Fitting a nanobody to a Photorhabdus PIN domain protein

The site on this PIN domain protein from Photorhabdus poses a mixed chemical problem. Its helices and loops place greasy and aromatic side chains beside charges of both signs, so a binder has to cover nonpolar surface without leaving polar groups cut off from water or a partner.

Target sequence: MKRLLLDTHVFIWWLTNNSKLGPITRNILSRGANIVYVSAVTPWEISIKRSIGKLDFRADFEIAMEKNNFFPLPISHSHAEYAGDLPRYHSDPFDRMLIVQSQMEGLTLISADSIFSQYDIRLIDARM

Starting nanobody sequence: QVQLVESGGGLVQPRGSLRLSCAASGFDFEILAMSWYRQAPGKEREMVSTIYSSGGRTNYSDSVKGRFTISRDNAKNTVYLHMNSLKPEDTAVYYCNAGAGGFIPWGQGTQVTVSS

Predicted complex (target, then binder):
Amino acid sequence: MKRLLLDTHVFIWWLTNNSKLGPITRNILSRGANIVYVSAVTPWEISIKRSIGKLDFRADFEIAMEKNNFFPLPISHSHAEYAGDLPRYHSDPFDRMLIVQSQMEGLTLISADSIFSQYDIRLIDARM
Amino acid sequence: QVQLVESGGGLVQPRGSLRLSCAASGFDFEILAMSWYRQAPGKEREMVSTIYSSGGRTNYSDSVKGRFTISRDNAKNTVYLHMNSLKPEDTAVYYCNAGAGGFIPWGQGTQVTVSS
């Protein structure tokens, strides 16, 4: 059993059946024994980036969570407070929140972004 | 295989009507909010209308509001655009998608031509 956290693009690629999500990762996400979390960061990032023209994806979030048996992960005050203490390899606040949540909640992050490998987290390469 | 197939375009006189269809496959259609876009010659692709799955929520651009109606049938994985009171300015290739971000490959589109 794995306890997994999706970054925002992996969430979108899963929902759109996008080929950028690799077959090993798809197998991991499909296993009923694994627990998959989606952070409140994800709808936040999608909404903000859509409003400024940097990302355009549209979904019914509640339906997506229910149909895929994804577990919501809220942002706690501790998550928010500790995000500022991370080493400054990456400045994106959404990604910094995912790193902190991965560390504090003991989750394995699934992402294609190599910047995450600079942090002390368990990471699965979404392209594999 | 992920695919979007638009149909129902054609040549129509001003103030005429058309009904466009977009058949989706390869993903769970009910999850995604579906939009119609159009692209006129020499112009950028623009959003025309969006429909969400839950609650029937819809949005329309100002240029089509009151004339076009978006609808969907989740059992058939299909989104529709009912176009009434058509104008020469509505001439374009019409496309459907779940956002302009390229996460779902664009279909071929369907040509709508409103003669003057």

Every structure and outcome here is computed, and none is measured. Each design is compared with the baseline, the best design so far. Mutations are always in the binder, and numbering runs sequentially along each chain rather than by an antibody scheme.

What happens with D to Q at position 28 and A to I at 33 in CDR1, S to N at 54 in CDR2, and A to N at 100 in CDR3?

Result: Predicted affinity is higher, and this design becomes the baseline. Position 28 trades a salt bridge with target K67 for a hydrogen bond to N68. The larger I33 reaches target A59, and N100 adds a backbone-to-backbone hydrogen bond with target D56. Position 54 lets go of target D60, while its neighbour S53 gains a hydrogen bond there. No single mutation can take the credit.

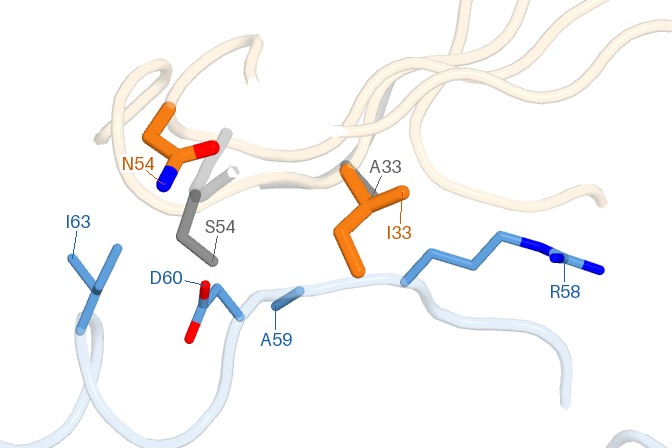
A to I at 33 and S to N at 54, with old side chains gray, new ones orange, and target R58, A59, D60 and I63 blue. These views use one predicted model apiece and draw its polar contacts as dashes; a bond that most other predictions lack is treated as absent in the text.

What about Q to F at position 28, I to Q at 31 and S to Y at 35 in CDR1, plus I to Q at 104 in CDR3?

Result: The design comes out far behind in the prediction. It has no reliable placement, so its contacts are unknown. In the baseline, I31 lies against target L15, I63, A64 and K67, and I104 against target T16. Making these isoleucines polar may be part of the cost.

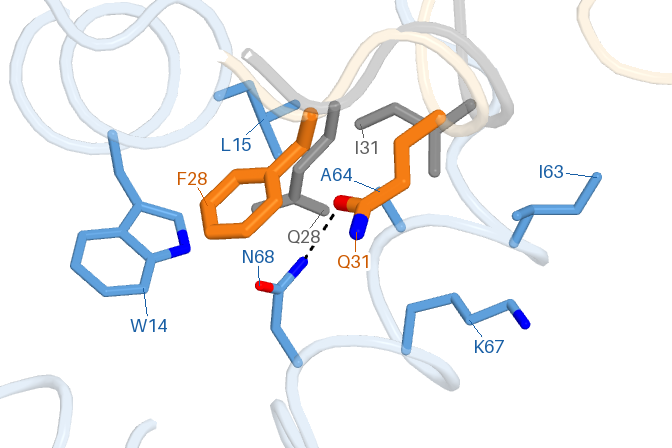
I to Q at 31 and Q to F at 28, near target L15, I63, A64, K67 and N68.

How does L to F at position 32, in CDR1, fare alone?

Result: Predicted affinity is much lower. The ring keeps leucine's contacts with target F57 and A59 and adds L15 and T16. However, binder A98 loses its backbone bond with target R58, and binder I33 and F103 leave target A59 and H9, respectively. The extra bulk seems to displace its neighbours.

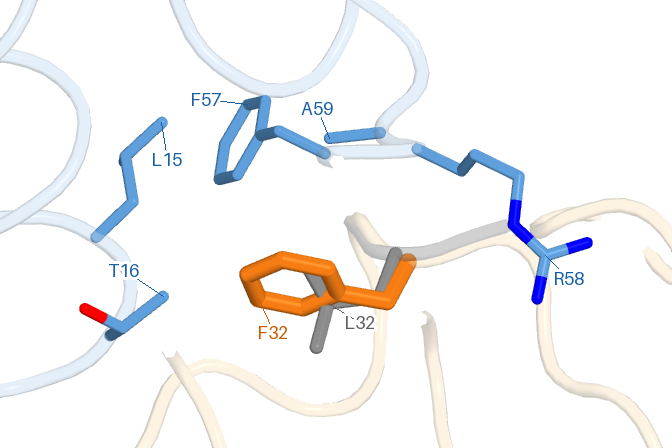
L to F at 32, among target L15, T16, F57 and A59.

What does G to R at position 101 do in CDR3?

Result: It comes out behind in the prediction. Arginine lies along target K54, L55 and D56 and bonds to the target backbone at G53 and K54. Meanwhile, binder positions 100 and 101 lose their backbone pairing with target D56, which may be worth more than the new contacts.

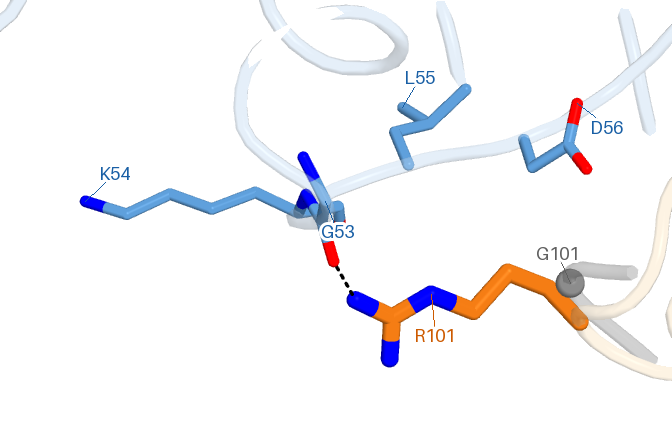
G to R at 101, beside target G53, K54, L55 and D56.

What follows from F to Q at position 27, E to Q at 30 and L to M at 32 in CDR1, with G to P at 101?

Result: Predicted affinity is far lower, and the model finds no dependable arrangement. Possible causes include removing the F27 ring from target T16 and putting proline, which is rigid and lacks an amide hydrogen, where the backbone pairs with target D56.

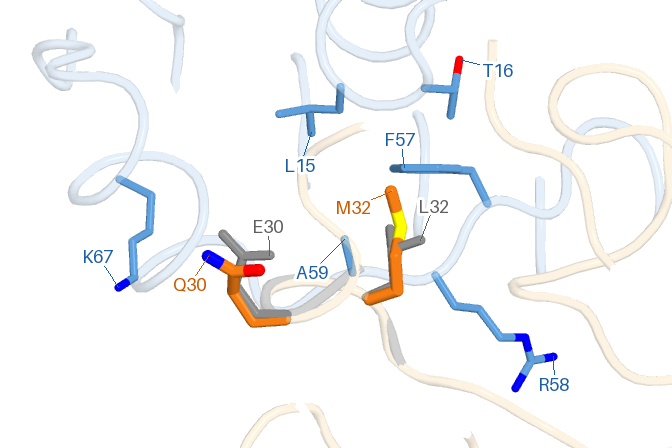
L to M at 32 and E to Q at 30, with target F57, A59 and K67.

How does S to W at position 35 compare?

Result: This design falls behind in the prediction. Serine only grazes target R58, and tryptophan only grazes target D56. Binder Q28 gains contact with target L15, and binder Y37 with D56, but A98 and N100 lose their backbone pairing with the target loop. The large ring may be unsettling CDR3.

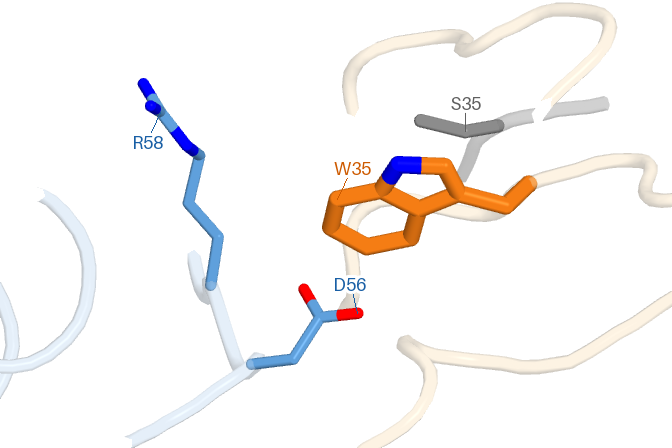
S to W at 35, near target D56 and R58.

What if Q to N at position 28 and I to V at 31 join S to M at 53 in CDR2 and G to R at 99 in CDR3?

Result: The combination lands far behind in the prediction, with no trustworthy structure to explain why. Methionine cannot replace the serine hydroxyl as a partner for target D60, and arginine may crowd the target loop, but neither effect is isolated.

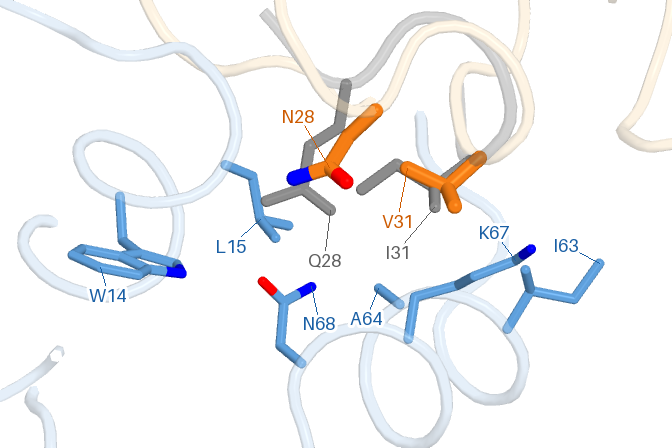
I to V at 31 and Q to N at 28, laid onto the baseline's pose beside target L15, I63, A64 and N68.

What is the effect of G to Y at position 99 alone?

Result: Predicted affinity is much lower. Glycine sits lightly against target D56 and R58. Tyrosine presses on R58, and binder A98, N100 and G101 all lose backbone pairing with that loop. Having no side chain here probably lets the main chains approach closely.

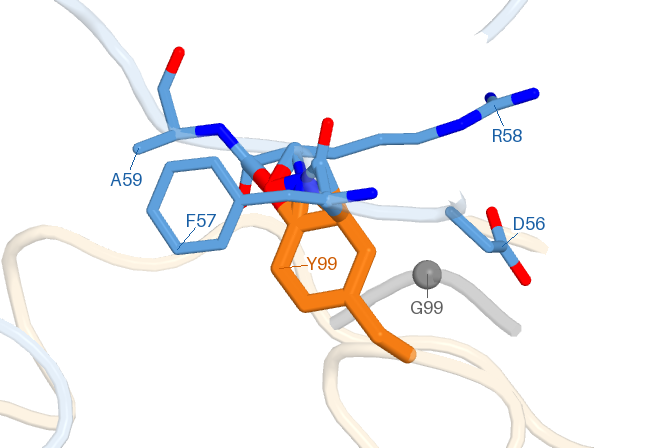
G to Y at 99, beside target D56, F57, R58 and A59.

Where do Q to Y at position 28, S to I at 53, G to N at 101 and I to F at 104 lead?

Result: They come out far behind in the prediction. The baseline uses positions 28, 53 and 101 for hydrogen bonds to target N68, D60 and D56. Disturbing these could matter, though the new complex is too uncertain to tell.

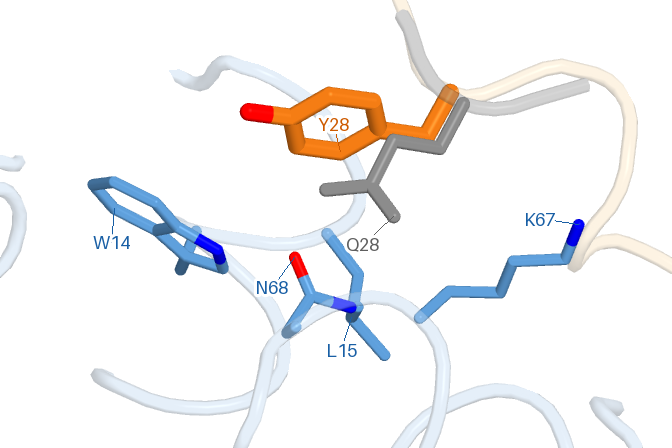
Q to Y at 28, near target W14, L15, K67 and N68.

What happens with F to D at position 103 in CDR3?

Result: Predicted affinity is far lower. Phenylalanine nestles among target H9, I12, L55 and F57. Aspartate touches target I12 and T16 and hydrogen bonds to W13 and N18, but gives up H9, L55 and F57. Polar bonds apparently cannot repay the lost packing and the cost of placing a charge in a greasy patch.

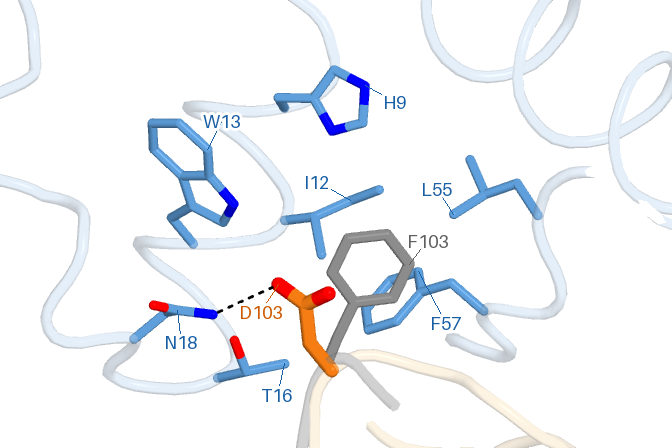
F to D at 103, among target H9, I12, W13, N18, L55 and F57.

How does I to V at position 31 fare by itself?

Result: It comes out ahead in the prediction and joins the baseline. Valine, one carbon smaller, keeps the packing against target L15, I63, A64 and K67 and the backbone bond with D60. Binder Q28 now rests on target L15 and pairs with its backbone, suggesting that CDR1 settles closer. The earlier setback involving this valine probably arose from the accompanying mutations.

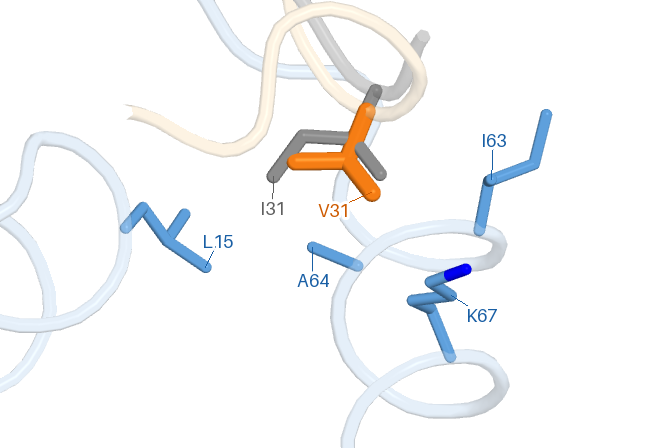
I to V at 31, against target L15, I63, A64 and K67.

What about G to Y at position 26, F to A at 27 and V to Y at 31 in CDR1, with N to R at 100?

Result: Predicted affinity is much lower. Y26 touches target N17 in place of a backbone hydrogen bond, and A27 loses target T16. Y31 bonds to the backbone of target L15, but binder Q28 loses its hold there. R100 still touches target D56 without the former hydrogen bonds. Any of these losses could contribute.

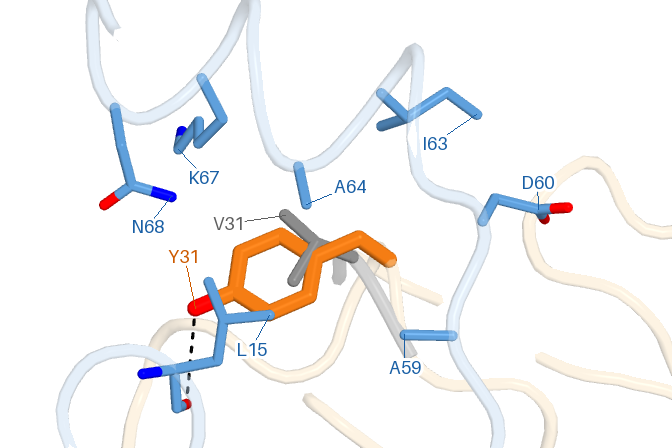
V to Y at 31, near target L15, D60, I63 and A64.

What does L to A at position 32 do?

Result: The design comes out behind in the prediction. Alanine still touches target F57 but no longer reaches A59. Binder A98 and I104 pick up contact with F57, while N100 and G101 lose backbone pairing with target D56, as though CDR3 shifts to fill the gap.

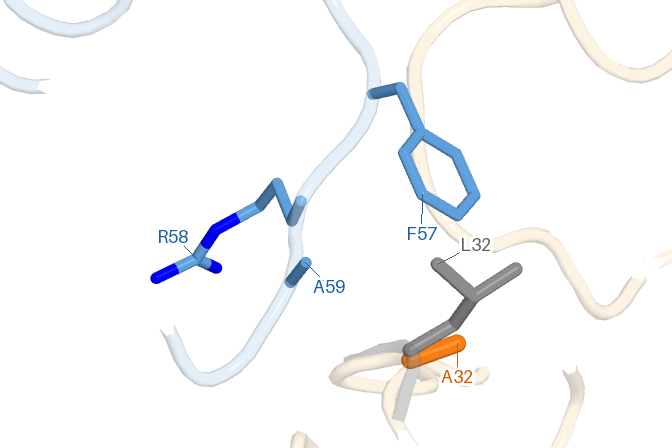
L to A at 32, beside target F57, R58 and A59.

And L to R at position 32?

Result: Predicted affinity is far lower, and no reliable binding geometry emerges. A long, charged side chain probably suits neither the size nor the nonpolar character of leucine's place against target F57 and A59.

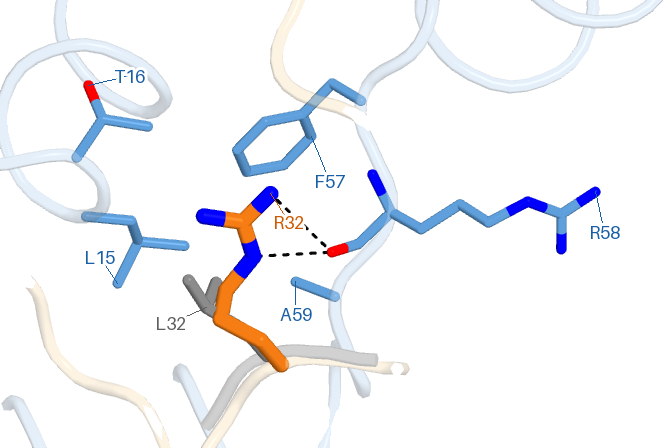
L to R at 32, with target L15, T16, F57, R58 and A59.

How do F to T at position 27, I to D at 33, S to K at 35 and G to Y at 99 fare together?

Result: They finish far behind in the prediction, with the complex unresolved. Tyrosine at 99 is already costly alone in an earlier baseline, and aspartate at 33 would put negative charge near target D60, so there are several suspects.

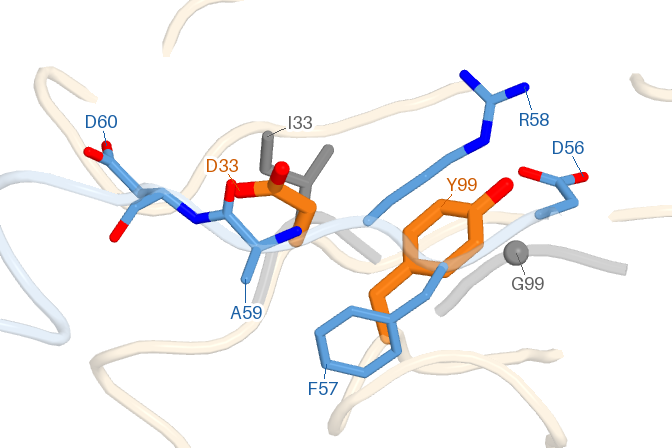
I to D at 33 and G to Y at 99, laid onto the baseline's pose along target D56 through D60.

What comes of Q to M at position 28, E to T at 30, L to E at 32 and G to R at 99?

Result: Predicted affinity is much lower, and the new contacts cannot be assigned. The mutations remove the glutamate that forms a salt bridge with target K67 and put a charge where leucine meets target F57. Either could hurt, as could bulk at 99.

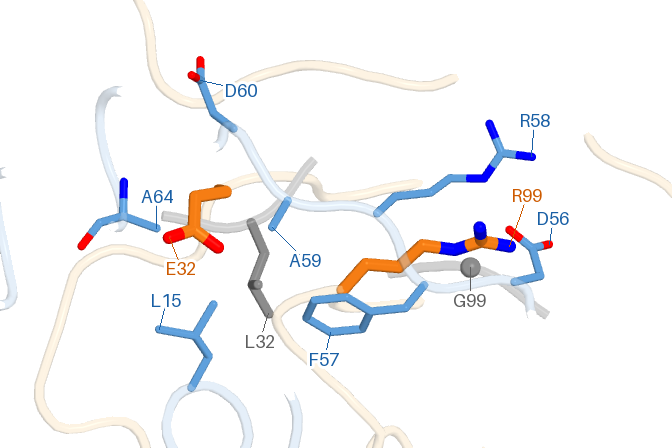
G to R at 99 and L to E at 32, laid onto the baseline's pose near target D56, F57, R58 and A59.

What is the effect of A to V at position 98 in CDR3?

Result: It comes out behind in the prediction. Valine gains packing against target F57 but gives up the backbone bond with R58, and binder N100 loses its pairing with target D56. Binder F103 also shifts from target L55 toward W13 and T16. The branched side chain seems to nudge CDR3 out of position.

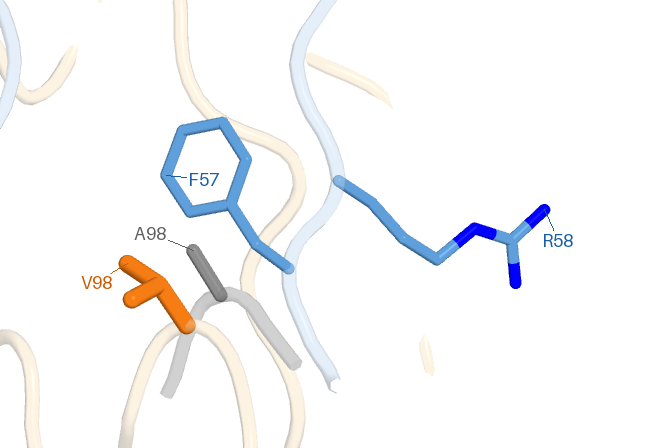
A to V at 98, beside target F57 and R58.

What happens with I to A at position 33, restoring the starting residue?

Result: Predicted affinity is about the same, and the baseline keeps isoleucine. Alanine loses target A59 and D60 but retains its packing and backbone bond with R58. Elsewhere, binder S53 and A98 lose hydrogen bonds, while Y37 gains one to target D56. The larger side chain appears dispensable here.

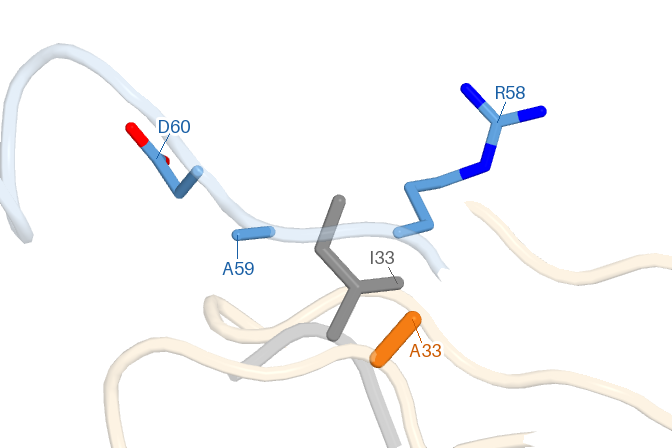
I to A at 33, beside target R58, A59 and D60.

The best design overall comes out far ahead of the start in the prediction, with a confidently modelled interface. It carries D to Q at position 28, I to V at 31, A to I at 33, S to N at 54 and A to N at 100.

Final sequence: QVQLVESGGGLVQPRGSLRLSCAASGFQFEVLIMSWYRQAPGKEREMVSTIYSNGGRTNYSDSVKGRFTISRDNAKNTVYLHMNSLKPEDTAVYYCNAGNGGFIPWGQGTQVTVSS

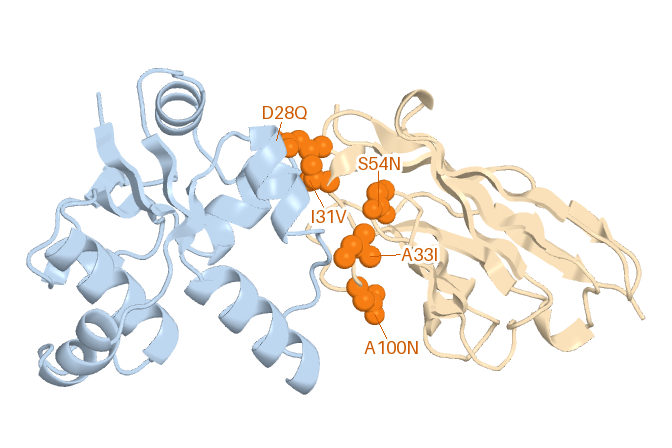
The whole final complex, with the target pale blue, the binder pale orange, and side chains that differ from the start as orange spheres.

The predictions favor a binder whose backbone pairs with the target loop from D56 to D60, through positions 31, 33, 98, 100 and 101. That pairing seems to need room: alanine at 98, glycine at 99 and 101, and serine at nearby 35 each beat a larger replacement tested alone. Position 33 accepts alanine or isoleucine.

They also favor nonpolar side chains of a fitting size: valine at 31 against the target helices, leucine at 32 on target F57 and A59, and phenylalanine at 103 among target H9, I12, L55 and F57. Around these, binder Q28, E30 and S53 offer polar partners to target N68, K67 and D60, although their separate value is untested. The things to avoid are charge at 32 or 103, a ring or a much smaller side chain at 32, and bulk that wins new contacts at the expense of backbone pairing with target D56.